# Reshaping a nanobody against a PqqD family protein

The starting design is a nanobody modelled against the strands and neighboring loops of a PqqD family protein from a Bdellovibrionales bacterium.

Target: METYRQNPSIAWNVIGDQVVALSLGEERRIHEFSEVASVIWQHLNSGINFEELHQVVVDQFEVEPAEARKDLRDLLDDLTAKGLVEVHP

Starting binder: QVQLVETGGGSVQAGDSLTLSCAASERISSLQILGWYRQVPGKEREPVAALGVNGGNTNYADSVEGRFTISRDNAKNTMYLRMSSLKPEDTAVYYCAALASYLGEPYYLYWGQGTQVTVSS

Predicted complex (target, then binder):
């Protein structure tokens, strides 16, 4: 079962309800997260699987579960492609 | 905008400890991410340590994990890098950095001038 975790090389801070993150490599990219992405990010500190994250989203936000599932998959794919999130088998 | 000034660099022997300081021209509590980078001549600047100011994380490069500690003192408006068990491979110019955003401007990474650390075997 795959788990998702913050890349430990990413520095971040919480400002109000939103996360700002900094990729610390050569590019030093700055990322500002939406409210939903900020909640998800903060649950990724110790590894968590997709279904657990989906439950977090549906518990905390007024979203339809099927729509939340698609949006979460898209978000995790995006964060992984940007090197912000690691996927572990 | 924010100005950062490093102090505490110098020459030491392998196994020694050294603490770098970075004074900020603005309140450290108003900055978002604080960090230390280092650069060996002919190479890119590489991250050493970083911390999120309010509820973020603290992280370290693998090569310094367990030996270096980043910290801050809001009252003194200063961030620190405590370096212990120094190795010749730690020889570099060390830069402090801060991520900040000012009214109407995007986030930007501000740098100090750098301080030299030299570790002899």

Numbering runs sequentially along each chain, without an antibody scheme. The binder's CDR1 and CDR2 loops follow target residues Ile10 to Ile15, forming hydrogen bonds that involve backbone atoms. CDR3 covers the target's hydrophobic Val20, Leu22 and Ile30, while the framework meets target Leu24 and Arg28.

Every structure and outcome here comes from computing and comparing predicted complexes, with nothing measured. Each design modifies the baseline, the best design so far, and its substitutions carry forward only if it becomes the new baseline.

## N54T, N57T and L109Y

Binder Asn54 hydrogen-bonds to target Asn13, and binder Asn57 to target Ile10 and Trp12. Binder Leu109 rests on target Leu22 and Arg28. Is the nanobody predicted to attach better after these substitutions?

No, far less well, and it has no reliable placement. Branched threonines may distort CDR2's hydrogen bonding, though the bulkier tyrosine could also contribute.

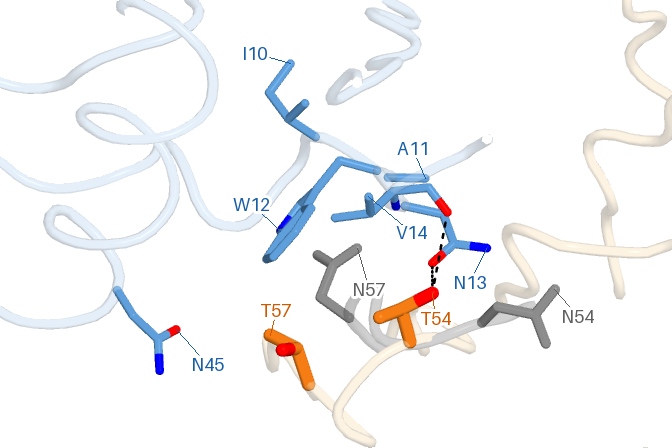
N57T and N54T near target Ile10, Trp12 and Asn13, with old side chains gray, new ones orange and target residues blue. These views use one predicted model apiece and draw its polar contacts as dashes; the discussion ignores those that don't recur across predictions.

## N54F, G55D and Y107R

Binder Asn54 bonds to target Asn13, which binder Gly55 grazes. Binder Tyr107 lies across target Val20, Ile30 and Glu32. Does predicted binding survive intact?

No, it weakens sharply, leaving the pose uncertain. Arginine could in principle pair with target Glu32, but its charge probably suits the hydrophobic neighbors poorly.

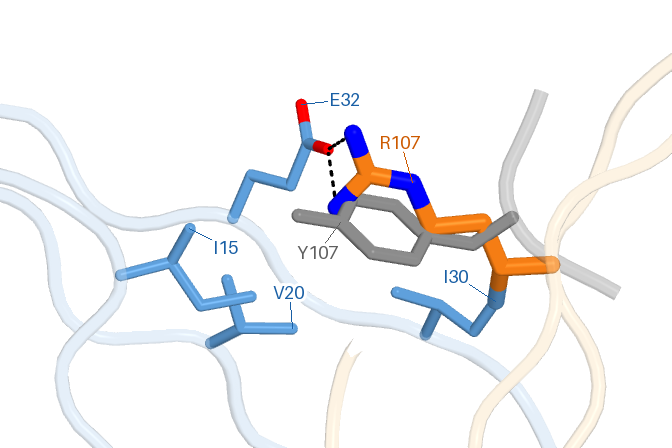
Y107R beside target Val20, Ile30 and Glu32.

## L31F, L99Y and Y108L

Binder Leu31 has no steady partner, binder Leu99 touches target Val20 and Ile30, and binder Tyr108 skims the latter. Is this design bad news for predicted binding?

Yes, it falls below the baseline, with no dependable pose. Tyrosine may be too large for the leucine's place.

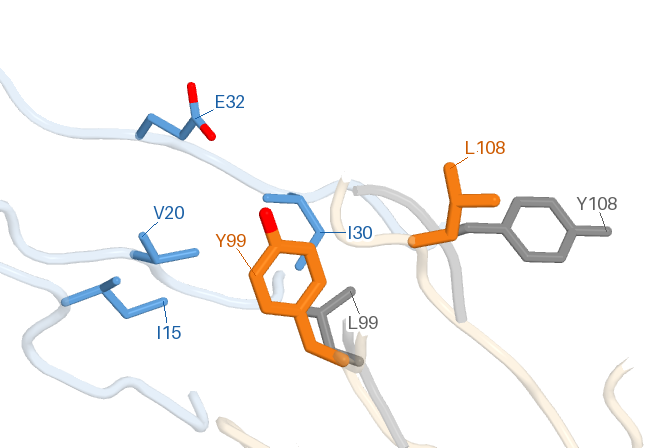
L99Y and Y108L near target Val20 and Ile30.

## Q32N, N54H and Y108K

Binder Gln32 and Asn54 make backbone hydrogen bonds to target Asn13, and the glutamine also touches target Ile15. Binder Tyr108 hardly reaches target Ile30. Does the modelled grip weaken or strengthen?

It strengthens, and this becomes the baseline. Both backbone bonds persist, binder Asn32 adds packing against target Asn13, and binder His54 gains another hydrogen bond to that residue while touching target Ile15. Binder Lys108 stays peripheral. The gains plausibly outweigh a bond lost between binder Asn57 and target Trp12.

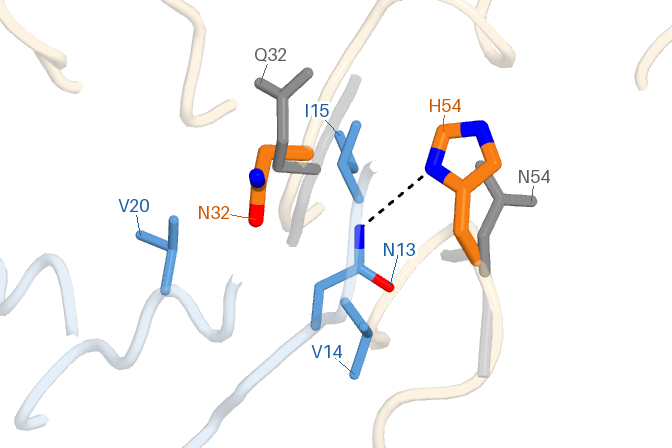
Q32N and N54H beside target Asn13 and Ile15.

## H54N, A100G and Y107S

Binder His54 engages target Asn13 and Ile15, binder Ala100 has no lasting contact, and binder Tyr107 covers target Val20, Ile30 and Glu32. Where does the prediction land relative to the baseline?

Far below it, without a settled pose. The smaller side chains probably give up packing in both loops, and glycine may loosen CDR3.

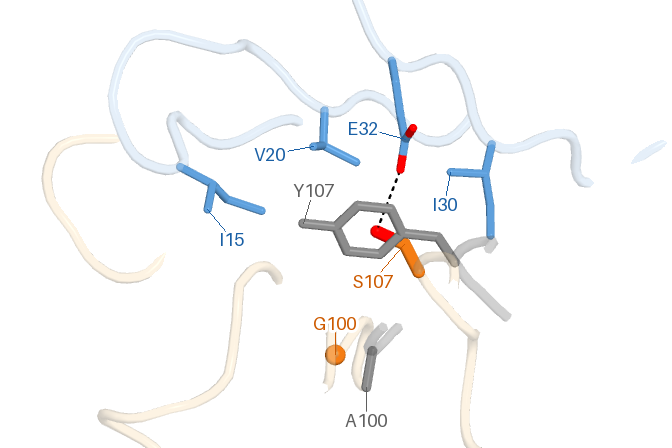
Y107S and A100G with target Val20, Ile30 and Glu32.

## L99M, Y107D and K108Y

Binder Leu99, Tyr107 and, faintly, Lys108 meet target Ile30, with the tyrosine extending to target Val20 and Glu32. Is attachment expected to improve?

No, it is much worse, and no convincing complex emerges. Aspartate is a likely cause, bringing negative charge to a hydrophobic patch beside a glutamate.

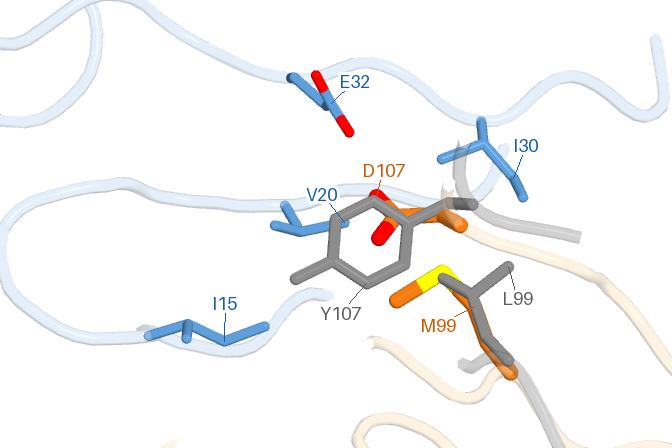
Y107D and L99M near target Val20, Ile30 and Glu32.

## G52N, G56M and K108Q

Binder Gly52 and Gly56 only brush target Trp12 and Asn13, as binder Lys108 does target Ile30. Does computed binding hold up?

No, it drops steeply, and the placement becomes doubtful. Such light contacts explain little, though the glycines may allow a CDR2 shape that side chains obstruct.

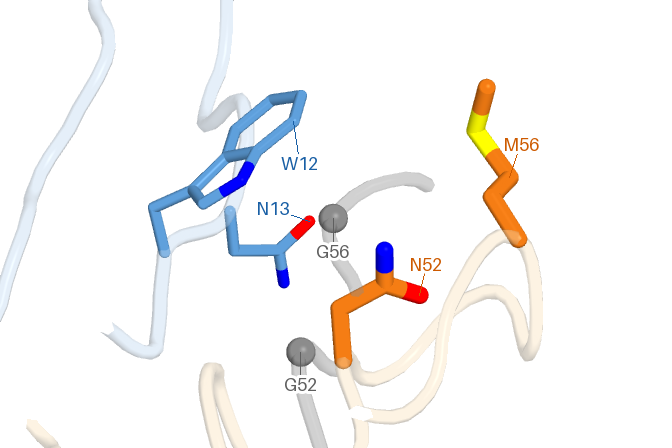
G52N and G56M beside target Trp12 and Asn13.

## N57I, Y107R and L109T

Binder Asn57 bonds to the backbone of target Ile10 and Trp12. Binder Tyr107 covers target Val20, Ile30 and Glu32, and binder Leu109 meets target Leu22 and Arg28. Do these substitutions spell trouble for predicted binding?

Yes, serious trouble, with no trustworthy pose. Isoleucine's side chain cannot hydrogen-bond, and CDR3 probably loses hydrophobic cover.

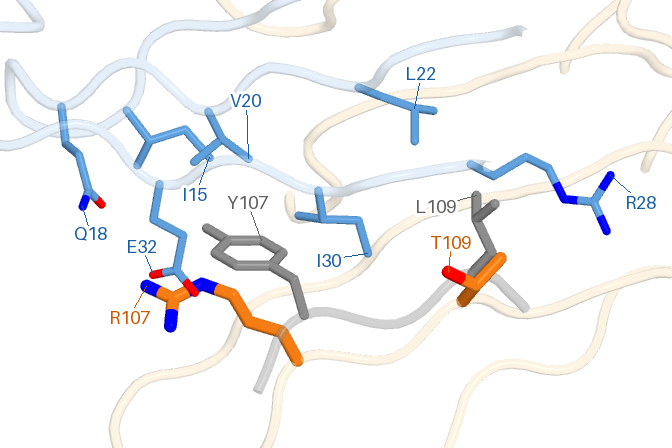
Y107R and L109T, laid onto the earlier design's pose, near target Val20, Leu22, Arg28 and Ile30.

## N32Q, H54N and G55P

Binder Asn32 and His54 hold target Asn13 and Ile15, while binder Gly55 skims target Trp12 and Asn13. Does the predicted grip tighten or loosen?

It loosens greatly, and the pose is unresolved. Two substitutions restore starting residues, presumably surrendering earlier gains, while proline may strain CDR2's backbone.

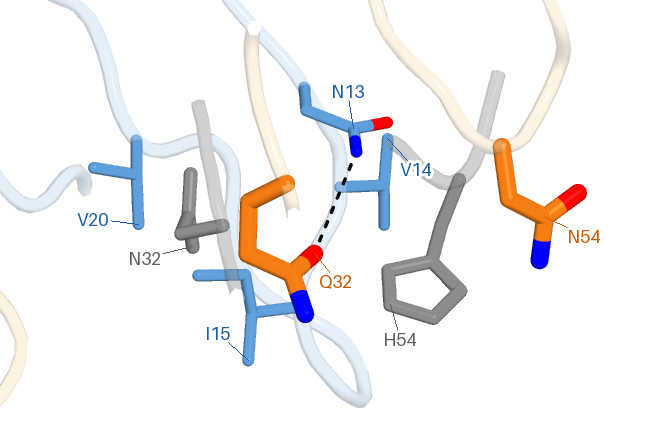
N32Q and H54N near target Asn13 and Ile15.

## N32R, V53T and N59K

Binder Asn32 and Val53 make backbone bonds to target Asn13, and binder Asn59 bonds to the backbone of target Pro8 and Ile10. How does this design compare with the baseline?

It is predicted to be far worse, with no clear docking position. Two long, positive side chains may fit poorly along this uncharged stretch.

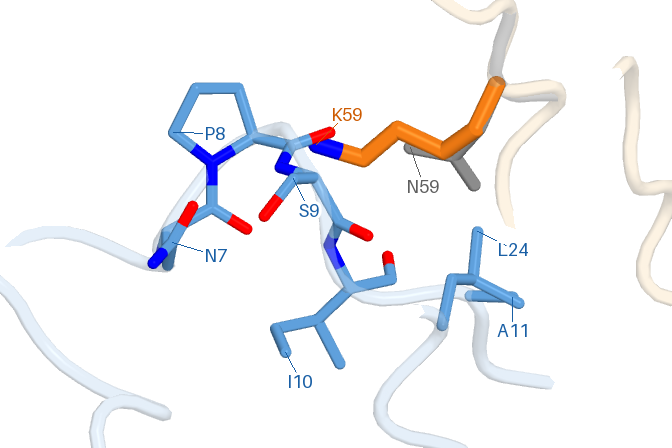
N59K, laid onto the earlier design's pose, near target Pro8, Ile10 and Leu24.

## L31V and L109E

Binder Leu31 grazes target Asn13 and Ile15, and binder Leu109 leans on target Leu22 and Arg28. Does the modelled nanobody attach better?

No, far less well, and its position is uncertain. Any attraction between glutamate and target Arg28 may fail to repay placing a charge against target Leu22.

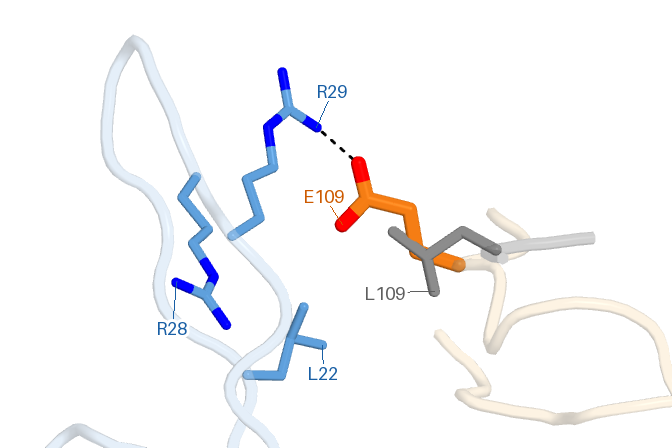
L109E beside target Leu22 and Arg28.

## N32H, G55E and N59F

Binder Asn32 contacts target Asn13 and Ile15, binder Gly55 brushes target Trp12 and Asn13, and binder Asn59 bonds to target Pro8 and Ile10. Does predicted binding survive?

Yes, and it improves, making this the baseline. Binder Phe59 spreads over target Ile10, Ala11, Trp12 and Leu24. Binder Glu55 lies against target Trp12 and Val14 and adds a backbone bond to target Asn13, while binder His32 reaches target Val20. Broader packing seems to outweigh hydrogen bonds lost at binder positions 57 and 59, though no single substitution can claim the credit.

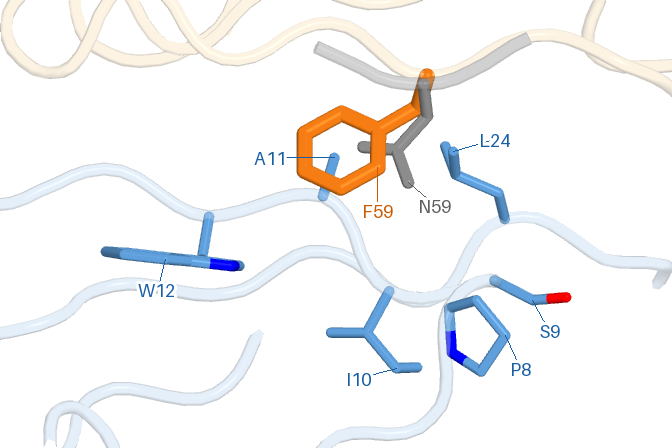
N59F among target Ile10, Ala11, Trp12 and Leu24.

## G52S, L99Y and Y107F

Binder Gly52 lightly touches target Trp12 and Asn13. Binder Leu99 and Tyr107 share target Ile30, with the ring also covering target Val20 and Glu32. Is this bad news for computed binding?

Yes, very bad, and no reliable pose remains. Crowding at binder position 52 or 99 is plausible.

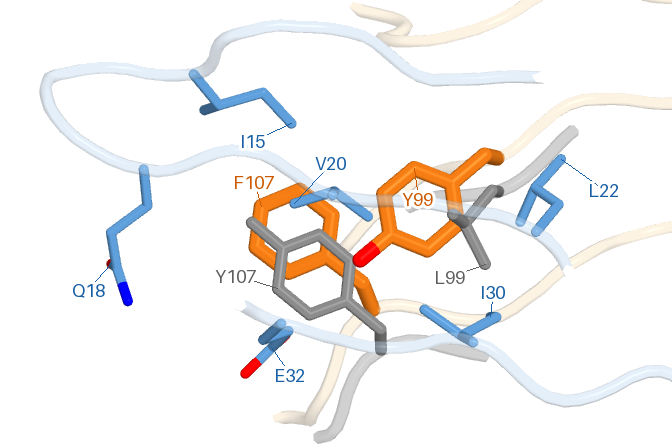
Y107F and L99Y near target Val20, Ile30 and Glu32.

## V53T, F59Y and Y107F

Binder Val53 bonds through its backbone to target Asn13. Binder Phe59 covers target Ile10 to Trp12 and Leu24, and binder Tyr107 covers target Val20, Ile30 and Glu32. Is the expected grip weaker or stronger?

Weaker. Both rings keep their partners, and binder Thr53 and Tyr59 hydrogen-bond to target Asn13 and Trp12, respectively. However, binder positions 53, 55 and 57 lose bonds involving backbone atoms, suggesting that the new hydroxyls disturb CDR2's fit.

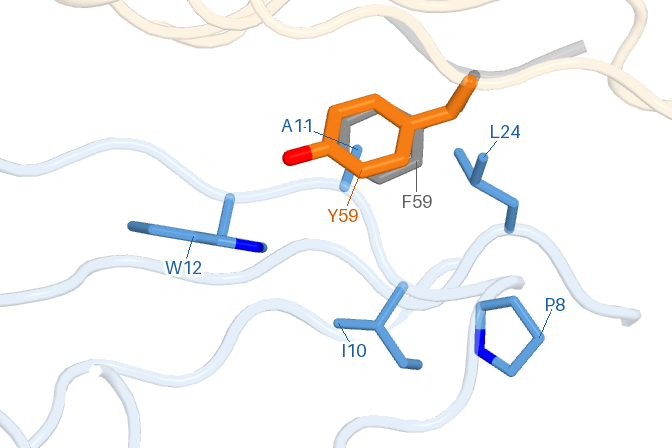
F59Y beside target Ile10, Trp12 and Leu24.

## H32N and E55S

Binder His32 rests on target Ile15 and Val20, and binder Glu55 on target Trp12 and Val14. Both make backbone bonds to target Asn13. Where does this prediction land?

Above the baseline, which it replaces. Binder Ser55 gains a hydrogen bond to the backbone of target Trp12, binder Asn32 nestles against target Asn13, and binder Phe59 now meets target Ser9 and Leu24. Short polar side chains may suit this strand better, despite covering less of it.

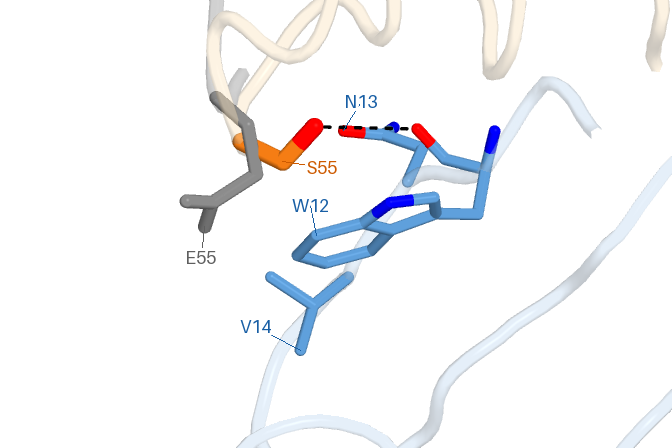
E55S alongside target Trp12, Asn13 and Val14.

## I33R, S55R and F59Y

Binder Ile33 sits against target Ala11, Trp12 and Leu22, binder Ser55 bonds to target Trp12 and Asn13, and binder Phe59 touches target Ser9 and Leu24. Is attachment predicted to improve?

No, it is far poorer, with no credible placement. Burying arginine in the isoleucine's hydrophobic site is probably costly.

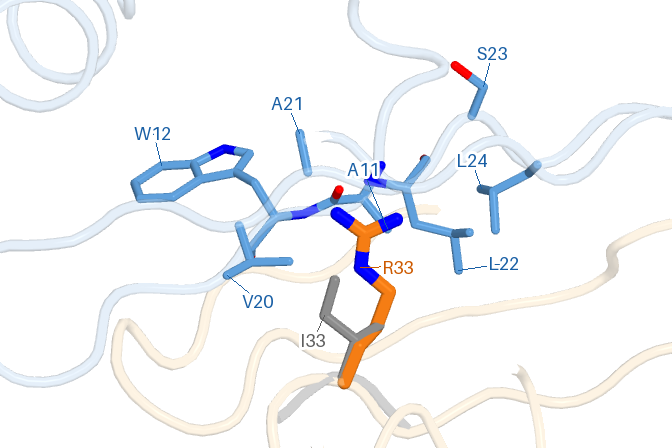
I33R, laid onto the earlier design's pose, among target Ala11, Trp12 and Leu22.

## A50W, S55L and K108Y

Binder Ala50 touches target Leu24, binder Ser55 bonds to target Trp12 and Asn13, and binder Lys108 skims target Ile30. Does modelled binding stay intact?

No, it weakens greatly. Binder Trp50 reaches target Ile10 to Trp12, binder Leu55 meets target Trp12 and Val14 without the serine's bonds, and binder Tyr108 stays marginal. Binder Ile33 loses target Leu22, and binder Tyr37 loses target Arg28. Despite some new contacts elsewhere, the added bulk seems to shift the interface unfavorably.

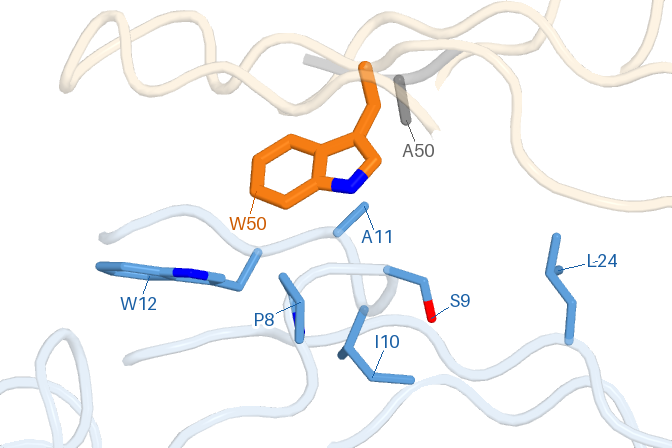
A50W near target Ile10, Ala11, Trp12 and Leu24.

## L31F, I33L and L99I

Binder Leu31 brushes target Asn13 and Ile15, binder Ile33 meets target Ala11, Trp12 and Leu22, and binder Leu99 touches target Ile30. Do these substitutions hurt predicted binding?

Yes, badly, leaving the pose undetermined. All three remain hydrophobic, so side-chain shape probably matters.

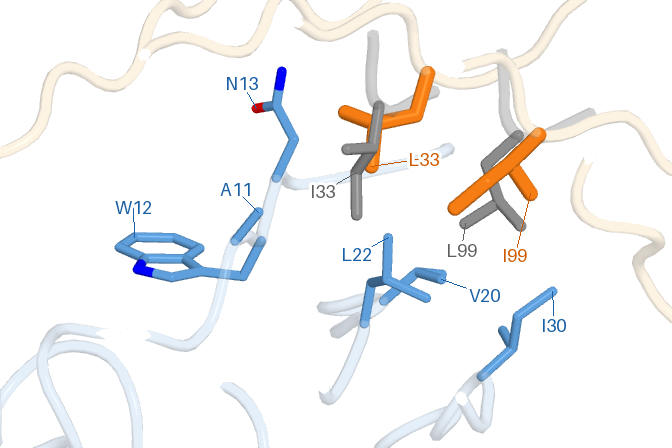
I33L and L99I with target Trp12, Leu22 and Ile30.

## The best design: Q32N, N54H, G55S, N59F and Y108K

The baseline reached through H32N and E55S is best overall. It has a confidently modelled interface and is predicted to bind far better than the start.

Final binder: QVQLVETGGGSVQAGDSLTLSCAASERISSLNILGWYRQVPGKEREPVAALGVHSGNTFYADSVEGRFTISRDNAKNTMYLRMSSLKPEDTAVYYCAALASYLGEPYKLYWGQGTQVTVSS

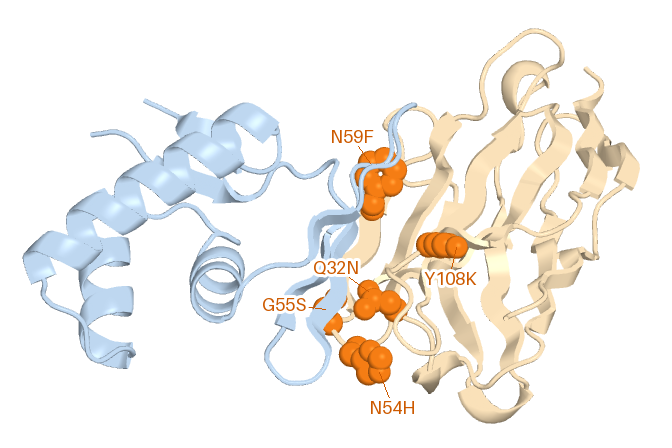
The final complex, with the target pale blue, the binder pale orange and side chains that differ from the start as orange spheres.

## What this target wants

The predictions favor polar partners along target Trp12 and Asn13: binder Asn32, His54 and Ser55, supported by backbone hydrogen bonds. Around them, they favor well-fitted nonpolar packing, with binder Ile33 against target Ala11, Trp12 and Leu22, binder Ala50 and Phe59 against target Leu24, and binder Leu99 and Tyr107 over target Ile30 and Val20. Binder Lys108 came along with an improvement but has no evident interface role.

Because substitutions came in groups, the warnings are inferences. On the binder, the predictions argue against charge at positions 33, 107 and 109, bulk at 50, reshaping Leu99, and replacing Gly52, Gly56 or Asn57. They favor added contacts that preserve CDR2's backbone bonds to target Asn13.